# Fitting a helical minibinder to ribonuclease VapC

This site on ribonuclease VapC mixes two kinds of chemistry. Oily leucine, phenylalanine and methionine side chains lie beside charged lysines and glutamates, so a binder has to cover a nonpolar surface while accommodating the charges around it. All structures and binding outcomes here are computed predictions, and none comes from an assay.

Target: MTVYILDTGAIISRNINLISGNICIPVSVMGEIRKGKLKRNMDEISEYISVIDPSHNFKKLVRKAAEETGDIRVLSETDIDVISAALEISGIIVSDDYAIQNVAGKMGIKYIGVEKETIKKQMEWQFRCTGCRKIYSKFVPVCEICGHAVKRFPK

Starting binder: MLEKALDSLVEIIKQGTYTRVEGLQALLRVLEQFQKENPGKITEAERDEILDRLYEVYKELIEAQNQ

Co-folded model of the target and the binder:
């Protein structure tokens, strides 16, 4: 079961509905969302989102990696929390922030971008006929072979 | 003793099928459990020294797994 750790930009993206897996965010990211940055119903979001407060020891190691990459000066506490959460629970980071990605890469933490195309590529959907199970590379509403509905499934 | 437990786990991680992230997680969980069970037994400076050593071990694991 895959867990995705989202920064604030990722959580407010329209592409959040394309994530097929558990979504987890640091408490600090939740705090930023509460400042009114998110334009959607918080109750809808909270049904799909777990919250984590990363431990001090994990954050300390992330800061060491950020010092070595040179990114420590440009990463906020919230950014550190995103990377630390991913390290602590083996999550995949969802962020377009280059500093987050650079530190994550140094530490061997997986990450994907927030951009619509990037999320689609990393979250790879397949379209499969519910009747004959033919797989399509793009969506068609009705199977060309058997006429049954084609549905979207995560890979 | 904490350091002996960590050293033993490092050797297991180096021999086993742990990913580098899983290895670091295991080491940090041992440290965190010790801190919970023994509040005040290690200072912040001692904790930071342990974390520095664990970070160096983690970098060794990364180098070994980087191809």
């Amino acid at each position: 079961m895959t867990v995705y750790i989202l920064d604030t930009g990722a959580i407010i993206s329209r592409n959040i509905n394309l994530i097929s897996g558990n979504i987890c965010i640091p408490v600090s990211v939740m705090g930023e969302i509460r400042k009114g940055k998110l334009k959607r119903n918080m109750d809808e979001i909270s049904e799909y989102i777990s919250v984590i407060d990363p431990s001090h020891n994990f954050k300390k190691l992330v800061r060491k990696a950020a010092e070595e990459t040179g990114d420590i000066r440009v990463l906020s506490e919230t950014d550190i929390d995103v990377i630390s959460a991913a390290l602590e629970i083996s999550g995949i980071i969802v962020s377009d922030d280059y500093a987050i990605q650079n530190v994550a890469g140094k530490m061997g933490i997986k990450y994907i971008g927030v951009e619509k195309e990037t999320i689609k590529k990393q979250m790879e959907w397949q379209f499969r006929c519910t009747g004959c199970r033919k797989i399509y590379s793009k969506f068609v509403p009705v199977c060309e072979i058997c006429g049954h509905a084609v549905k979207r499934f995560p890979k | 003793m904490l350091e002996k437990a960590l050293d033993s786990l490092v050797e297991i991680i180096k021999q086993g099928t742990y990913t580098r992230v899983e290895g670091l997680q295991a080491l940090l969980r041992v440290l965190e459990q010790f801190q919970k069970e023994n509040p005040g037994k290690i200072t912040e400076a001692e904790r930071d020294e342990i974390l520095d050593r664990l970070y160096e071990v983690y970098k060794e694991l990364i180098e070994a797994q980087n191809q």

The binder's second helix lies against the target's Phe58, Leu61 and Leu87, and its third runs past the target's Lys60, Lys64 and Glu68. Each variant mutates the best binder so far, called the parent sequence, and is compared with it.

## Leu28Phe, Glu32Met, Leu51Asn

Q: Binder Leu28 touches target Phe58 and Leu61, Glu32 hydrogen-bonds to target Ser55, and Leu51 meets target Asn57, Lys60 and Leu61. Should this variant bind worse than the parent sequence?

A: Yes, it is predicted to bind far worse, with no reliable placement on the target. Polar Asn51 may cover the target's Leu61 poorly, though any of the mutations could contribute.

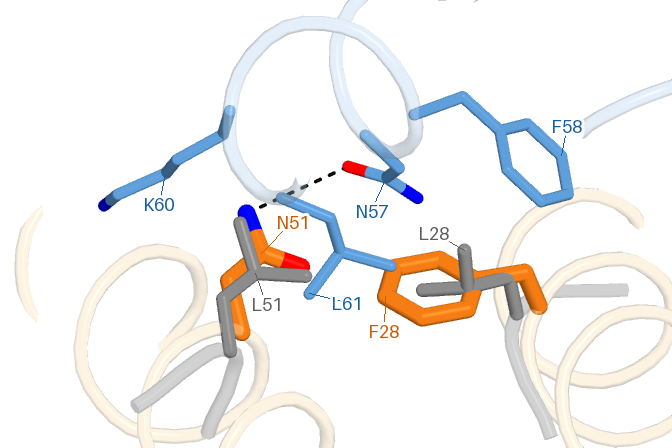
Leu51Asn and Leu28Phe near Asn57, Phe58, Lys60 and Leu61, with old side chains gray, new ones orange and target residues blue. Here and below, any dashes link polar atoms that lie close in one sampled model; a bond that most other predictions lack is treated as absent in the text.

## Leu28Asp, Leu51Phe

Q: Both binder leucines rest on the target's Leu61. With aspartate and phenylalanine replacing them, would the complex be more or less stable?

A: Much less stable, by prediction. No dependable pose emerges to show which mutation is responsible.

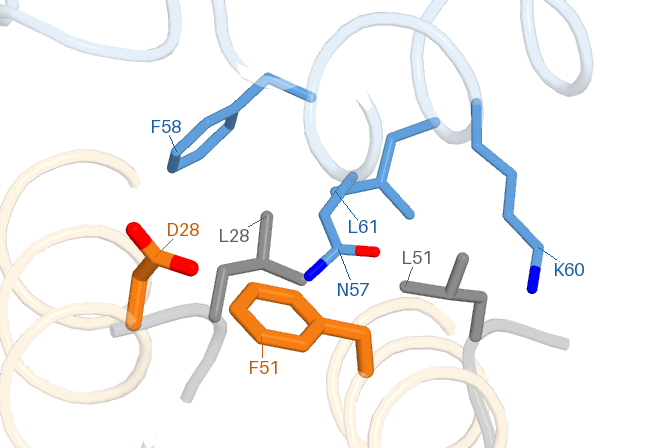
Leu51Phe and Leu28Asp near target Asn57, Phe58, Lys60 and Leu61.

## Leu31Phe, Ile50Ala, Leu51Phe

Q: Binder Leu31 grazes target Asn57, Ile50 has no lasting contact, and Leu51 meets target Asn57, Lys60 and Leu61. With these mutations, does binding go down?

A: No, predicted binding goes up. Phe31 packs against target Asn57, Phe51 spans target Lys60, Leu61 and Lys64, and binder Arg20 gains a hydrogen bond to the backbone of target Lys106. The rings plausibly cover more surface, including the lysines' hydrocarbon stems. This variant becomes the parent sequence.

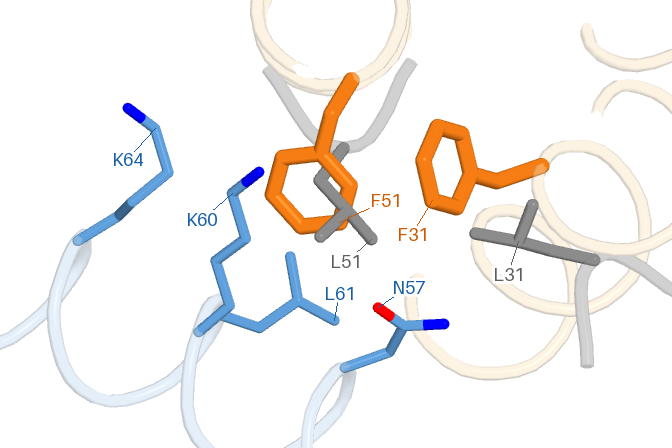
Leu51Phe and Leu31Phe near target Asn57, Lys60, Leu61 and Lys64.

## Leu2Tyr, Ile13Tyr, Thr43Ser

Q: None of these binder residues steadily touches the target. Would the variant outcompete the parent sequence?

A: Plausibly not; they look evenly matched in the prediction. The replacements also stay clear of the target. Some contacts shift, and binder Lys59 loses its salt bridge to target Glu68, without evident net cost. The parent sequence stays.

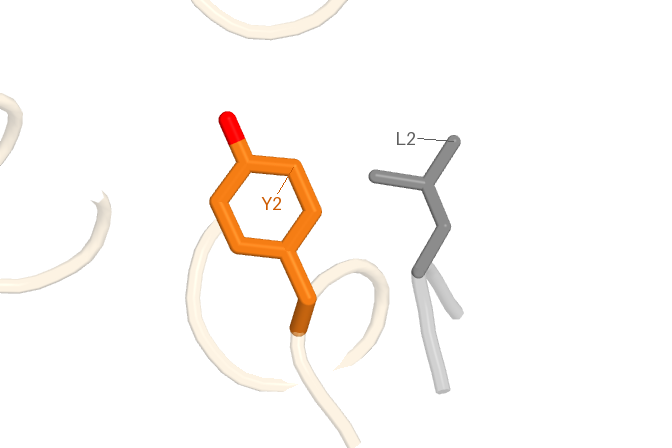
Leu2Tyr, with no target residue close enough to draw.

## Gly23Ala, Val57Ile, Lys59Gln

Q: Binder Gly23 and Val57 make no steady contact, while Lys59 pairs with target Glu68. Should this variant bind worse than its parent?

A: Yes, it is expected to bind worse. Gln59 only brushes target Glu68 and Lys106, and binder Phe51 leaves target Lys64. Removing the positive charge may contribute, but the other mutations could alter the binder's own packing.

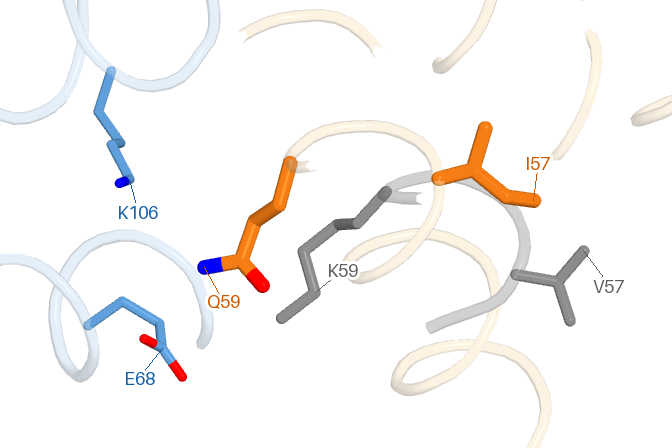
Lys59Gln and Val57Ile, with target Glu68 and Lys106.

## Arg20Met, Tyr55Lys, Lys59Arg

Q: Binder Arg20 hydrogen-bonds to the backbone of target Lys106, Tyr55 lies across target Leu61, Lys64 and Glu68, and Lys59 pairs with that glutamate. Would these mutations leave the complex more or less stable?

A: Far less stable in the model, which finds no convincing pose. Arg59 keeps the charge, so the likelier costs are the lost ring and methionine's inability to donate a side-chain hydrogen bond.

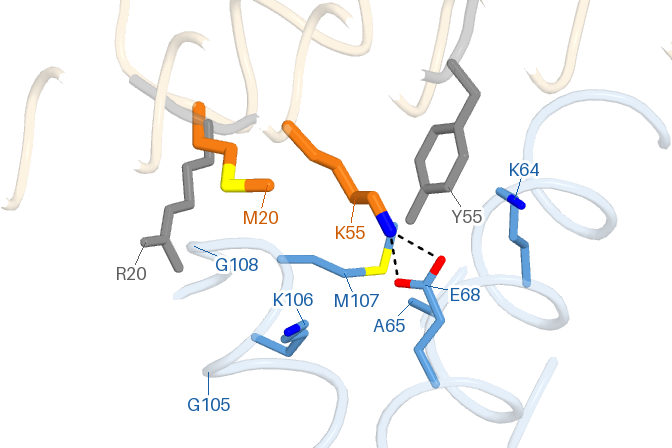
Arg20Met and Tyr55Lys near target Lys64, Glu68, Lys106 and Met107.

## Gln25Lys, Phe31Tyr, Phe51Tyr

Q: Binder Gln25 hydrogen-bonds to target Ser90 and the Leu87 backbone, Phe31 touches target Asn57, and Phe51 covers target Lys60, Leu61 and Lys64. With these mutations, does binding drop?

A: Yes, predicted binding drops sharply, and the binder's placement is uncertain. Lysine cannot accept hydrogen bonds as glutamine can, and the new hydroxyls may be costly to bury.

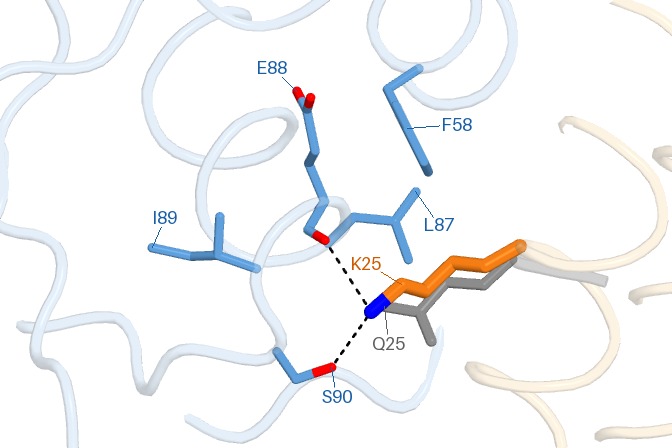
Gln25Lys near target Phe58, Leu87 and Ser90.

## Leu28Asp, Lys59Gln

Q: Binder Leu28 now contacts target Asn57, Phe58 and Leu61, and Lys59 pairs with target Glu68. Would this variant outcompete its parent?

A: No, it is predicted to lose badly and has no trustworthy pose. Giving up nonpolar packing and a salt bridge together may be too much.

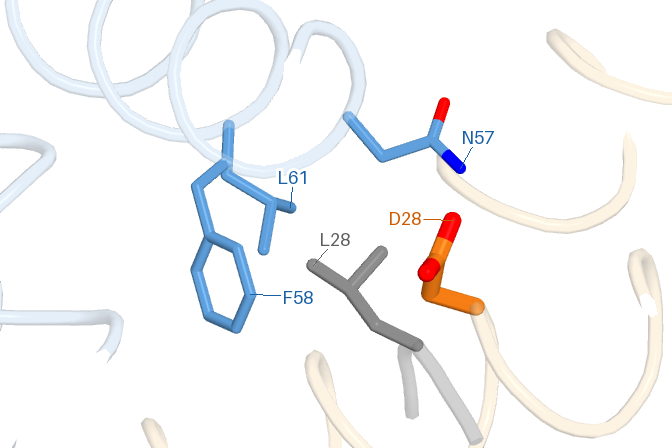
Leu28Asp, laid onto the earlier design's pose, near target Asn57, Phe58 and Leu61.

## Leu27Val, Asp48Pro

Q: Binder Leu27 skims target Leu61, and Asp48 forms a salt bridge with target Lys60. Should valine and proline there make binding worse?

A: Yes, far worse by prediction. Neither replacement keeps its contact. Proline also lacks the backbone NH that a helix needs, so it may distort the third helix.

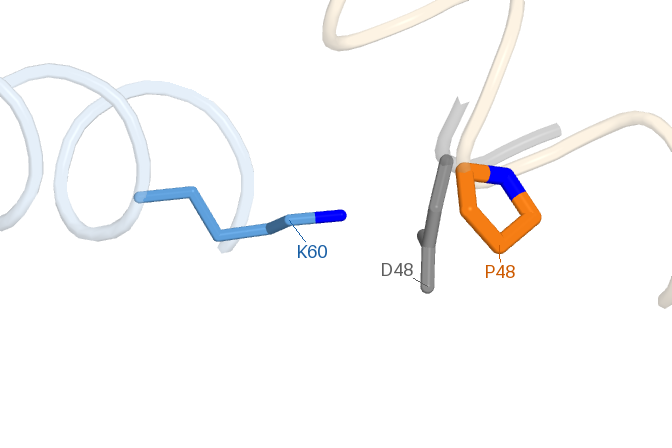
Asp48Pro near target Lys60.

## Tyr18Phe, Leu28Asp

Q: Binder Tyr18 sits in a loop without steady target contact, while Leu28 meets target Asn57, Phe58 and Leu61. Would the mutated complex be more or less stable?

A: Much less stable, as computed. Asp28 hydrogen-bonds to target Asn57 and still touches Phe58, but leaves Leu61. Binder Leu24, Phe31 and Phe51 also lose contacts, suggesting that the new bond cannot repay the lost packing in this setting.

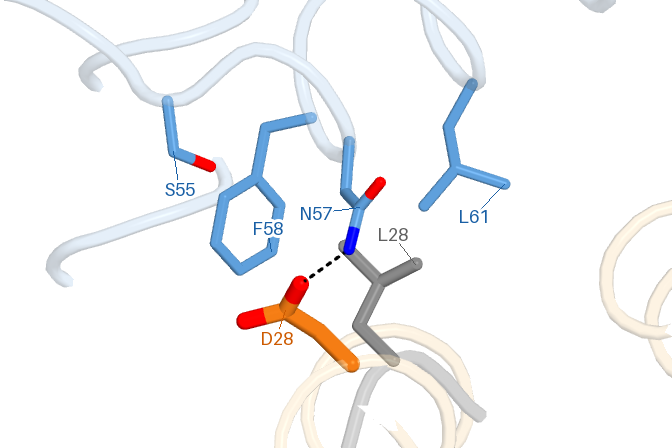
Leu28Asp near target Ser55, Asn57, Phe58 and Leu61.

## Leu28Asp, Pro39Ala

Q: Binder Leu28 rests on target Asn57, Phe58 and Leu61, and Pro39 is a loop residue off the interface. If both change, does binding go down?

A: Yes, it is predicted to fall steeply, with no settled pose. Suspicion falls on the mutation the recent losses share: this parent seems to tolerate Asp28 poorly.

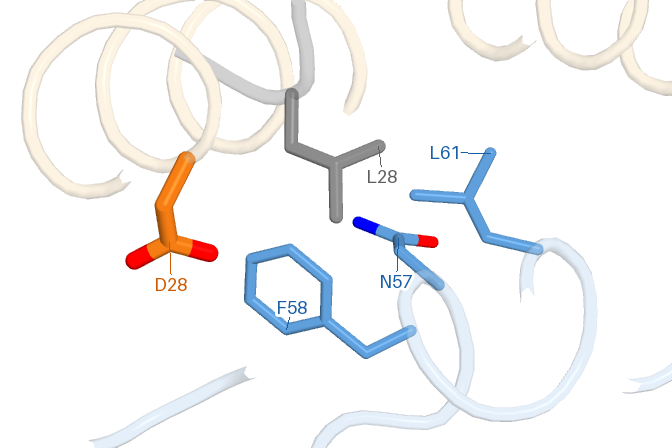
Leu28Asp near target Asn57, Phe58 and Leu61.

## Arg20Lys, Leu28Asp, Asp48Asn

Q: Binder Arg20 holds the target's Lys106 backbone, Leu28 lies on target Phe58 and Leu61, and Asp48 pairs with target Lys60. Would this variant outcompete the parent sequence?

A: No, it would be expected to lose heavily, and it cannot be placed reliably. Besides the leucine, it gives up Asp48's charge and arginine's broad hydrogen-bonding group, any of which could matter.

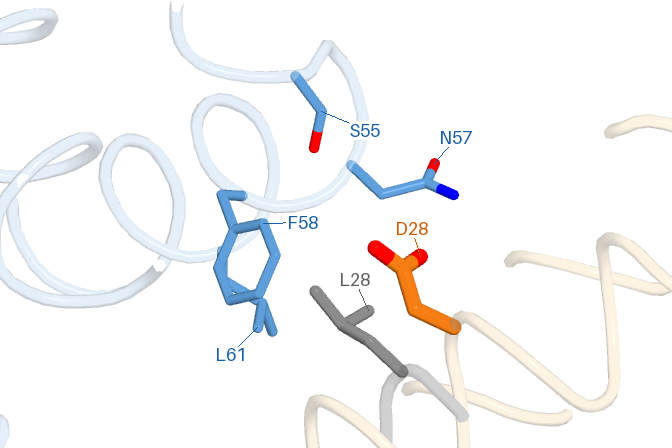
Leu28Asp, laid onto the earlier design's pose, near target Ser55, Asn57, Phe58 and Leu61.

## Arg20Lys, Val21Trp, Leu27Ile

Q: Binder Arg20 lies along target Lys106, Met107 and Gly108, Val21 fits against target Leu87 and Ile109, and Leu27 grazes target Leu61. Should this variant bind worse?

A: Yes, predicted binding is far worse, without a credible pose. Tryptophan may be too bulky for valine's niche, although its effect cannot be separated from the others.

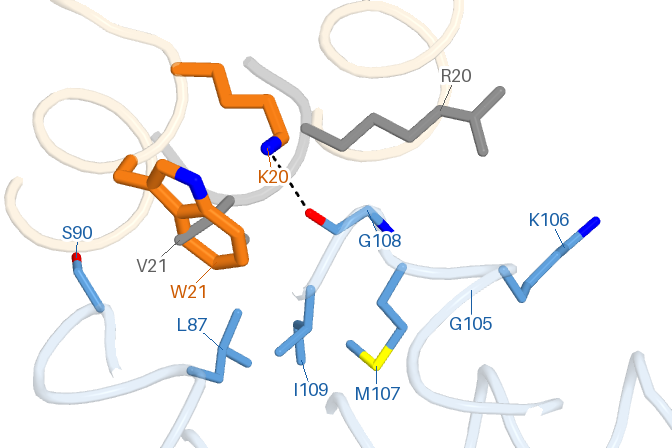
Val21Trp and Arg20Lys near target Leu87, Lys106, Met107 and Ile109.

## Arg20Tyr, Phe51Met, Tyr55Trp

Q: Binder Arg20 bonds to the target's Lys106 backbone, Phe51 and Tyr55 both cover target Leu61 and Lys64, and Tyr55 hydrogen-bonds to target Glu68. Would these mutations make the complex more or less stable?

A: Less stable, the model suggests. Trp55 keeps the hydrogen bond and also reaches target Ala65, Lys106 and Met107. However, Tyr20 loses contact, Met51 leaves target Leu61, and binder Val21 comes off target Leu87 and Ile109. Those losses may outweigh the larger ring's reach.

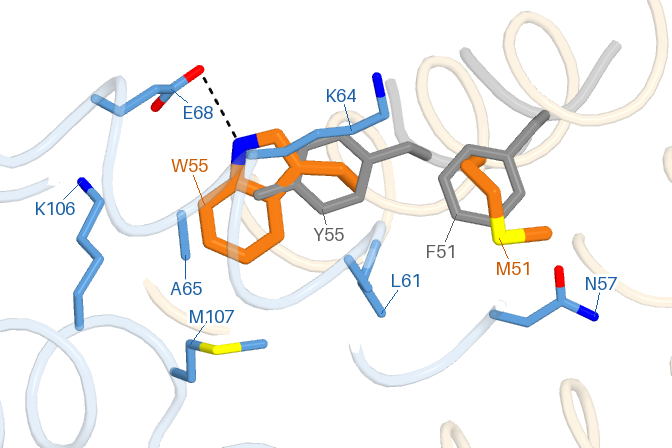
Tyr55Trp and Phe51Met near target Leu61, Lys64, Glu68 and Met107.

## Leu28Ile, Glu32Pro, Phe51Val

Q: Binder Leu28 touches target Asn57, Phe58 and Leu61, Glu32 skims target Asn57, and Phe51 spans target Lys60, Leu61 and Lys64. With these mutations, does binding go down?

A: Yes, considerably, according to the prediction. Ile28 preserves leucine's contacts, but Val51 reaches only target Lys60 and Pro32 makes no steady contact. The smaller side chain and a proline within the second helix are both plausible causes.

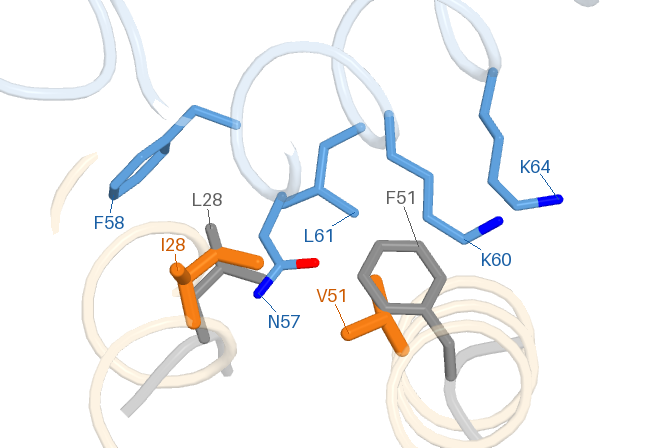
Leu28Ile and Phe51Val near target Phe58, Lys60, Leu61 and Lys64.

## Leu24Gln, Phe51Gly, Tyr55Ser

Q: Binder Leu24, Phe51 and Tyr55 all press on target Leu61, and Leu24 also meets target Leu87 and Met107. Would this variant outcompete its parent?

A: No, it is predicted to fall far behind, with no clear pose. Small or polar replacements probably leave the target's nonpolar patch uncovered.

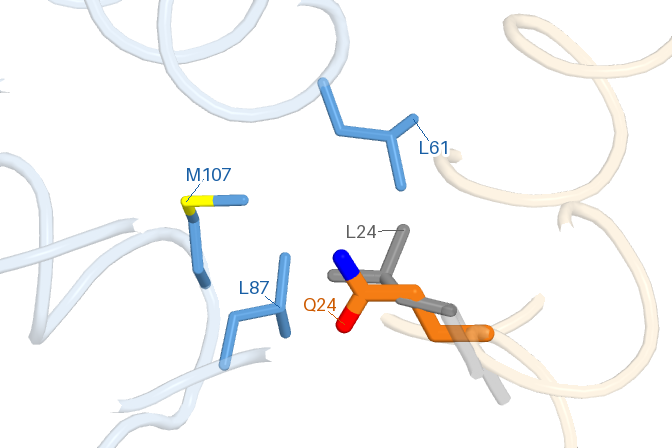
Leu24Gln, laid onto the earlier design's pose, near target Leu61, Leu87 and Met107.

## Pro39Ala, Arg47Asp, Leu61Tyr

Q: In the parent sequence, the binder's Pro39, Arg47 and Leu61 all lack steady target contacts. Should this variant bind worse?

A: No, it is predicted to bind better. Asp47 forms a salt bridge with target Lys60, and binder Gln35 hydrogen-bonds to target Asn57. Charge reversal beside a lysine is a plausible explanation, though Ala39 and Tyr61, still off the interface, could help indirectly. This becomes the parent sequence.

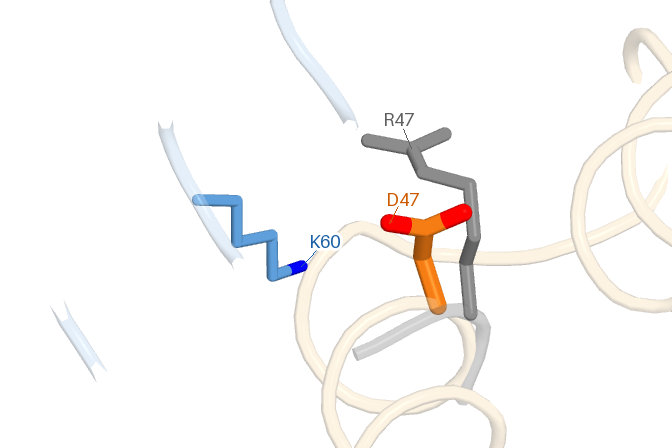
Arg47Asp near target Lys60.

## Leu28Asp, Tyr55Trp

Q: Binder Leu28 contacts target Asn57, Phe58 and Leu61, while Tyr55 covers target Leu61 and Lys64 and hydrogen-bonds to Glu68. Would the mutated complex be more or less stable?

A: More stable, by prediction, and both mutations carry forward. Trp55 keeps tyrosine's contacts and adds target Ala65, while Asp28 touches only target Phe58. The broader ring, or the updated parent, may offset the lost leucine. The contacts do not settle why aspartate is tolerated here.

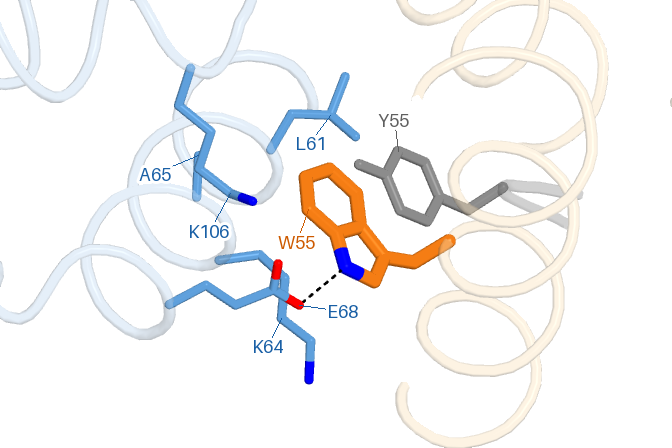
Tyr55Trp near target Leu61, Lys64, Ala65, Glu68 and Lys106.

## Met1Gln, Lys59Gln

Q: Binder Met1 has no steady target contact, while Lys59 packs against target Glu68 and forms a salt bridge with it. If both become glutamine, does binding drop?

A: Yes, predicted binding drops sharply. Gln59 makes a hydrogen bond to target Glu68 in place of the salt bridge. Binder Arg20 loses its bonds to the target backbone, and Val21 leaves target Leu87. The charge may help seat the wider interface.

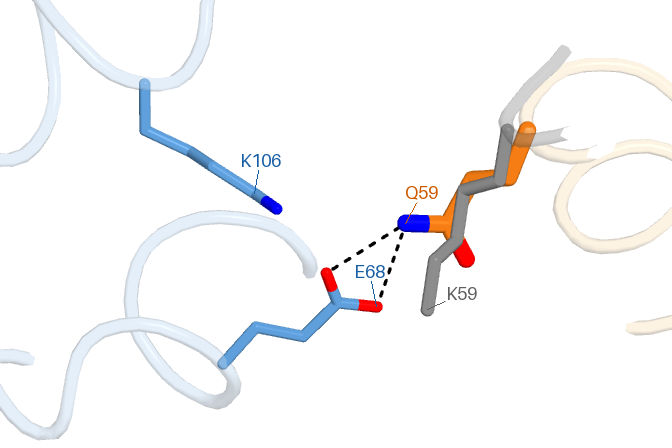
Lys59Gln near target Glu68 and Lys106.

## What this target wants from a binder

The best design carries Leu28Asp, Leu31Phe, Pro39Ala, Arg47Asp, Ile50Ala, Leu51Phe, Tyr55Trp and Leu61Tyr. It is predicted to bind far better than the starting binder, with a confidently modelled interface.

Final binder: MLEKALDSLVEIIKQGTYTRVEGLQALDRVFEQFQKENAGKITEAEDDEAFDRLWEVYKEYIEAQNQ

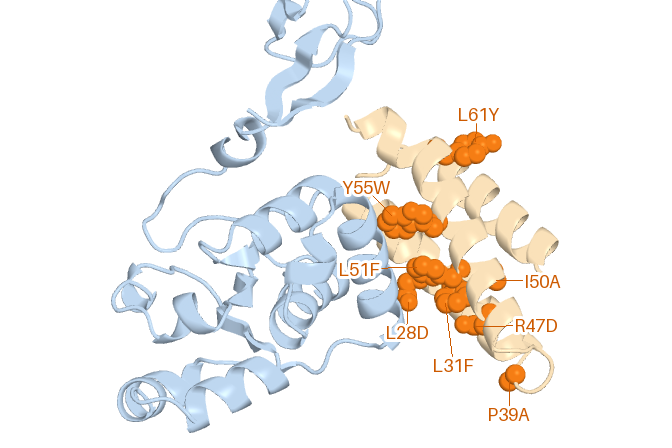
The final complex, with the target pale blue, the binder pale orange and side chains that differ from the start as orange spheres.

The predictions favor a nonpolar center: binder Leu24, Leu27, Phe51 and Trp55 around target Leu61, compact Val21 against target Leu87 and Ile109, and Phe31 on target Asn57. Around it they favor complementary charges, with binder Asp47 and Asp48 facing target Lys60, Asp52 facing target Lys64, and Lys59 facing target Glu68. Binder Arg20 and Gln25 supply hydrogen bonds to the target's backbone.

The predictions discourage small or polar replacements at binder positions 24, 51 and 55, great bulk at 21, prolines in the contacting helices, and loss of Arg20 or Lys59. Asp28 needs caution, since it scores as an improvement only alongside Trp55 in the later parent and otherwise accompanies large predicted losses. Because every variant combines mutations, these preferences remain inferences, and keeping a tested combination together is the safer choice.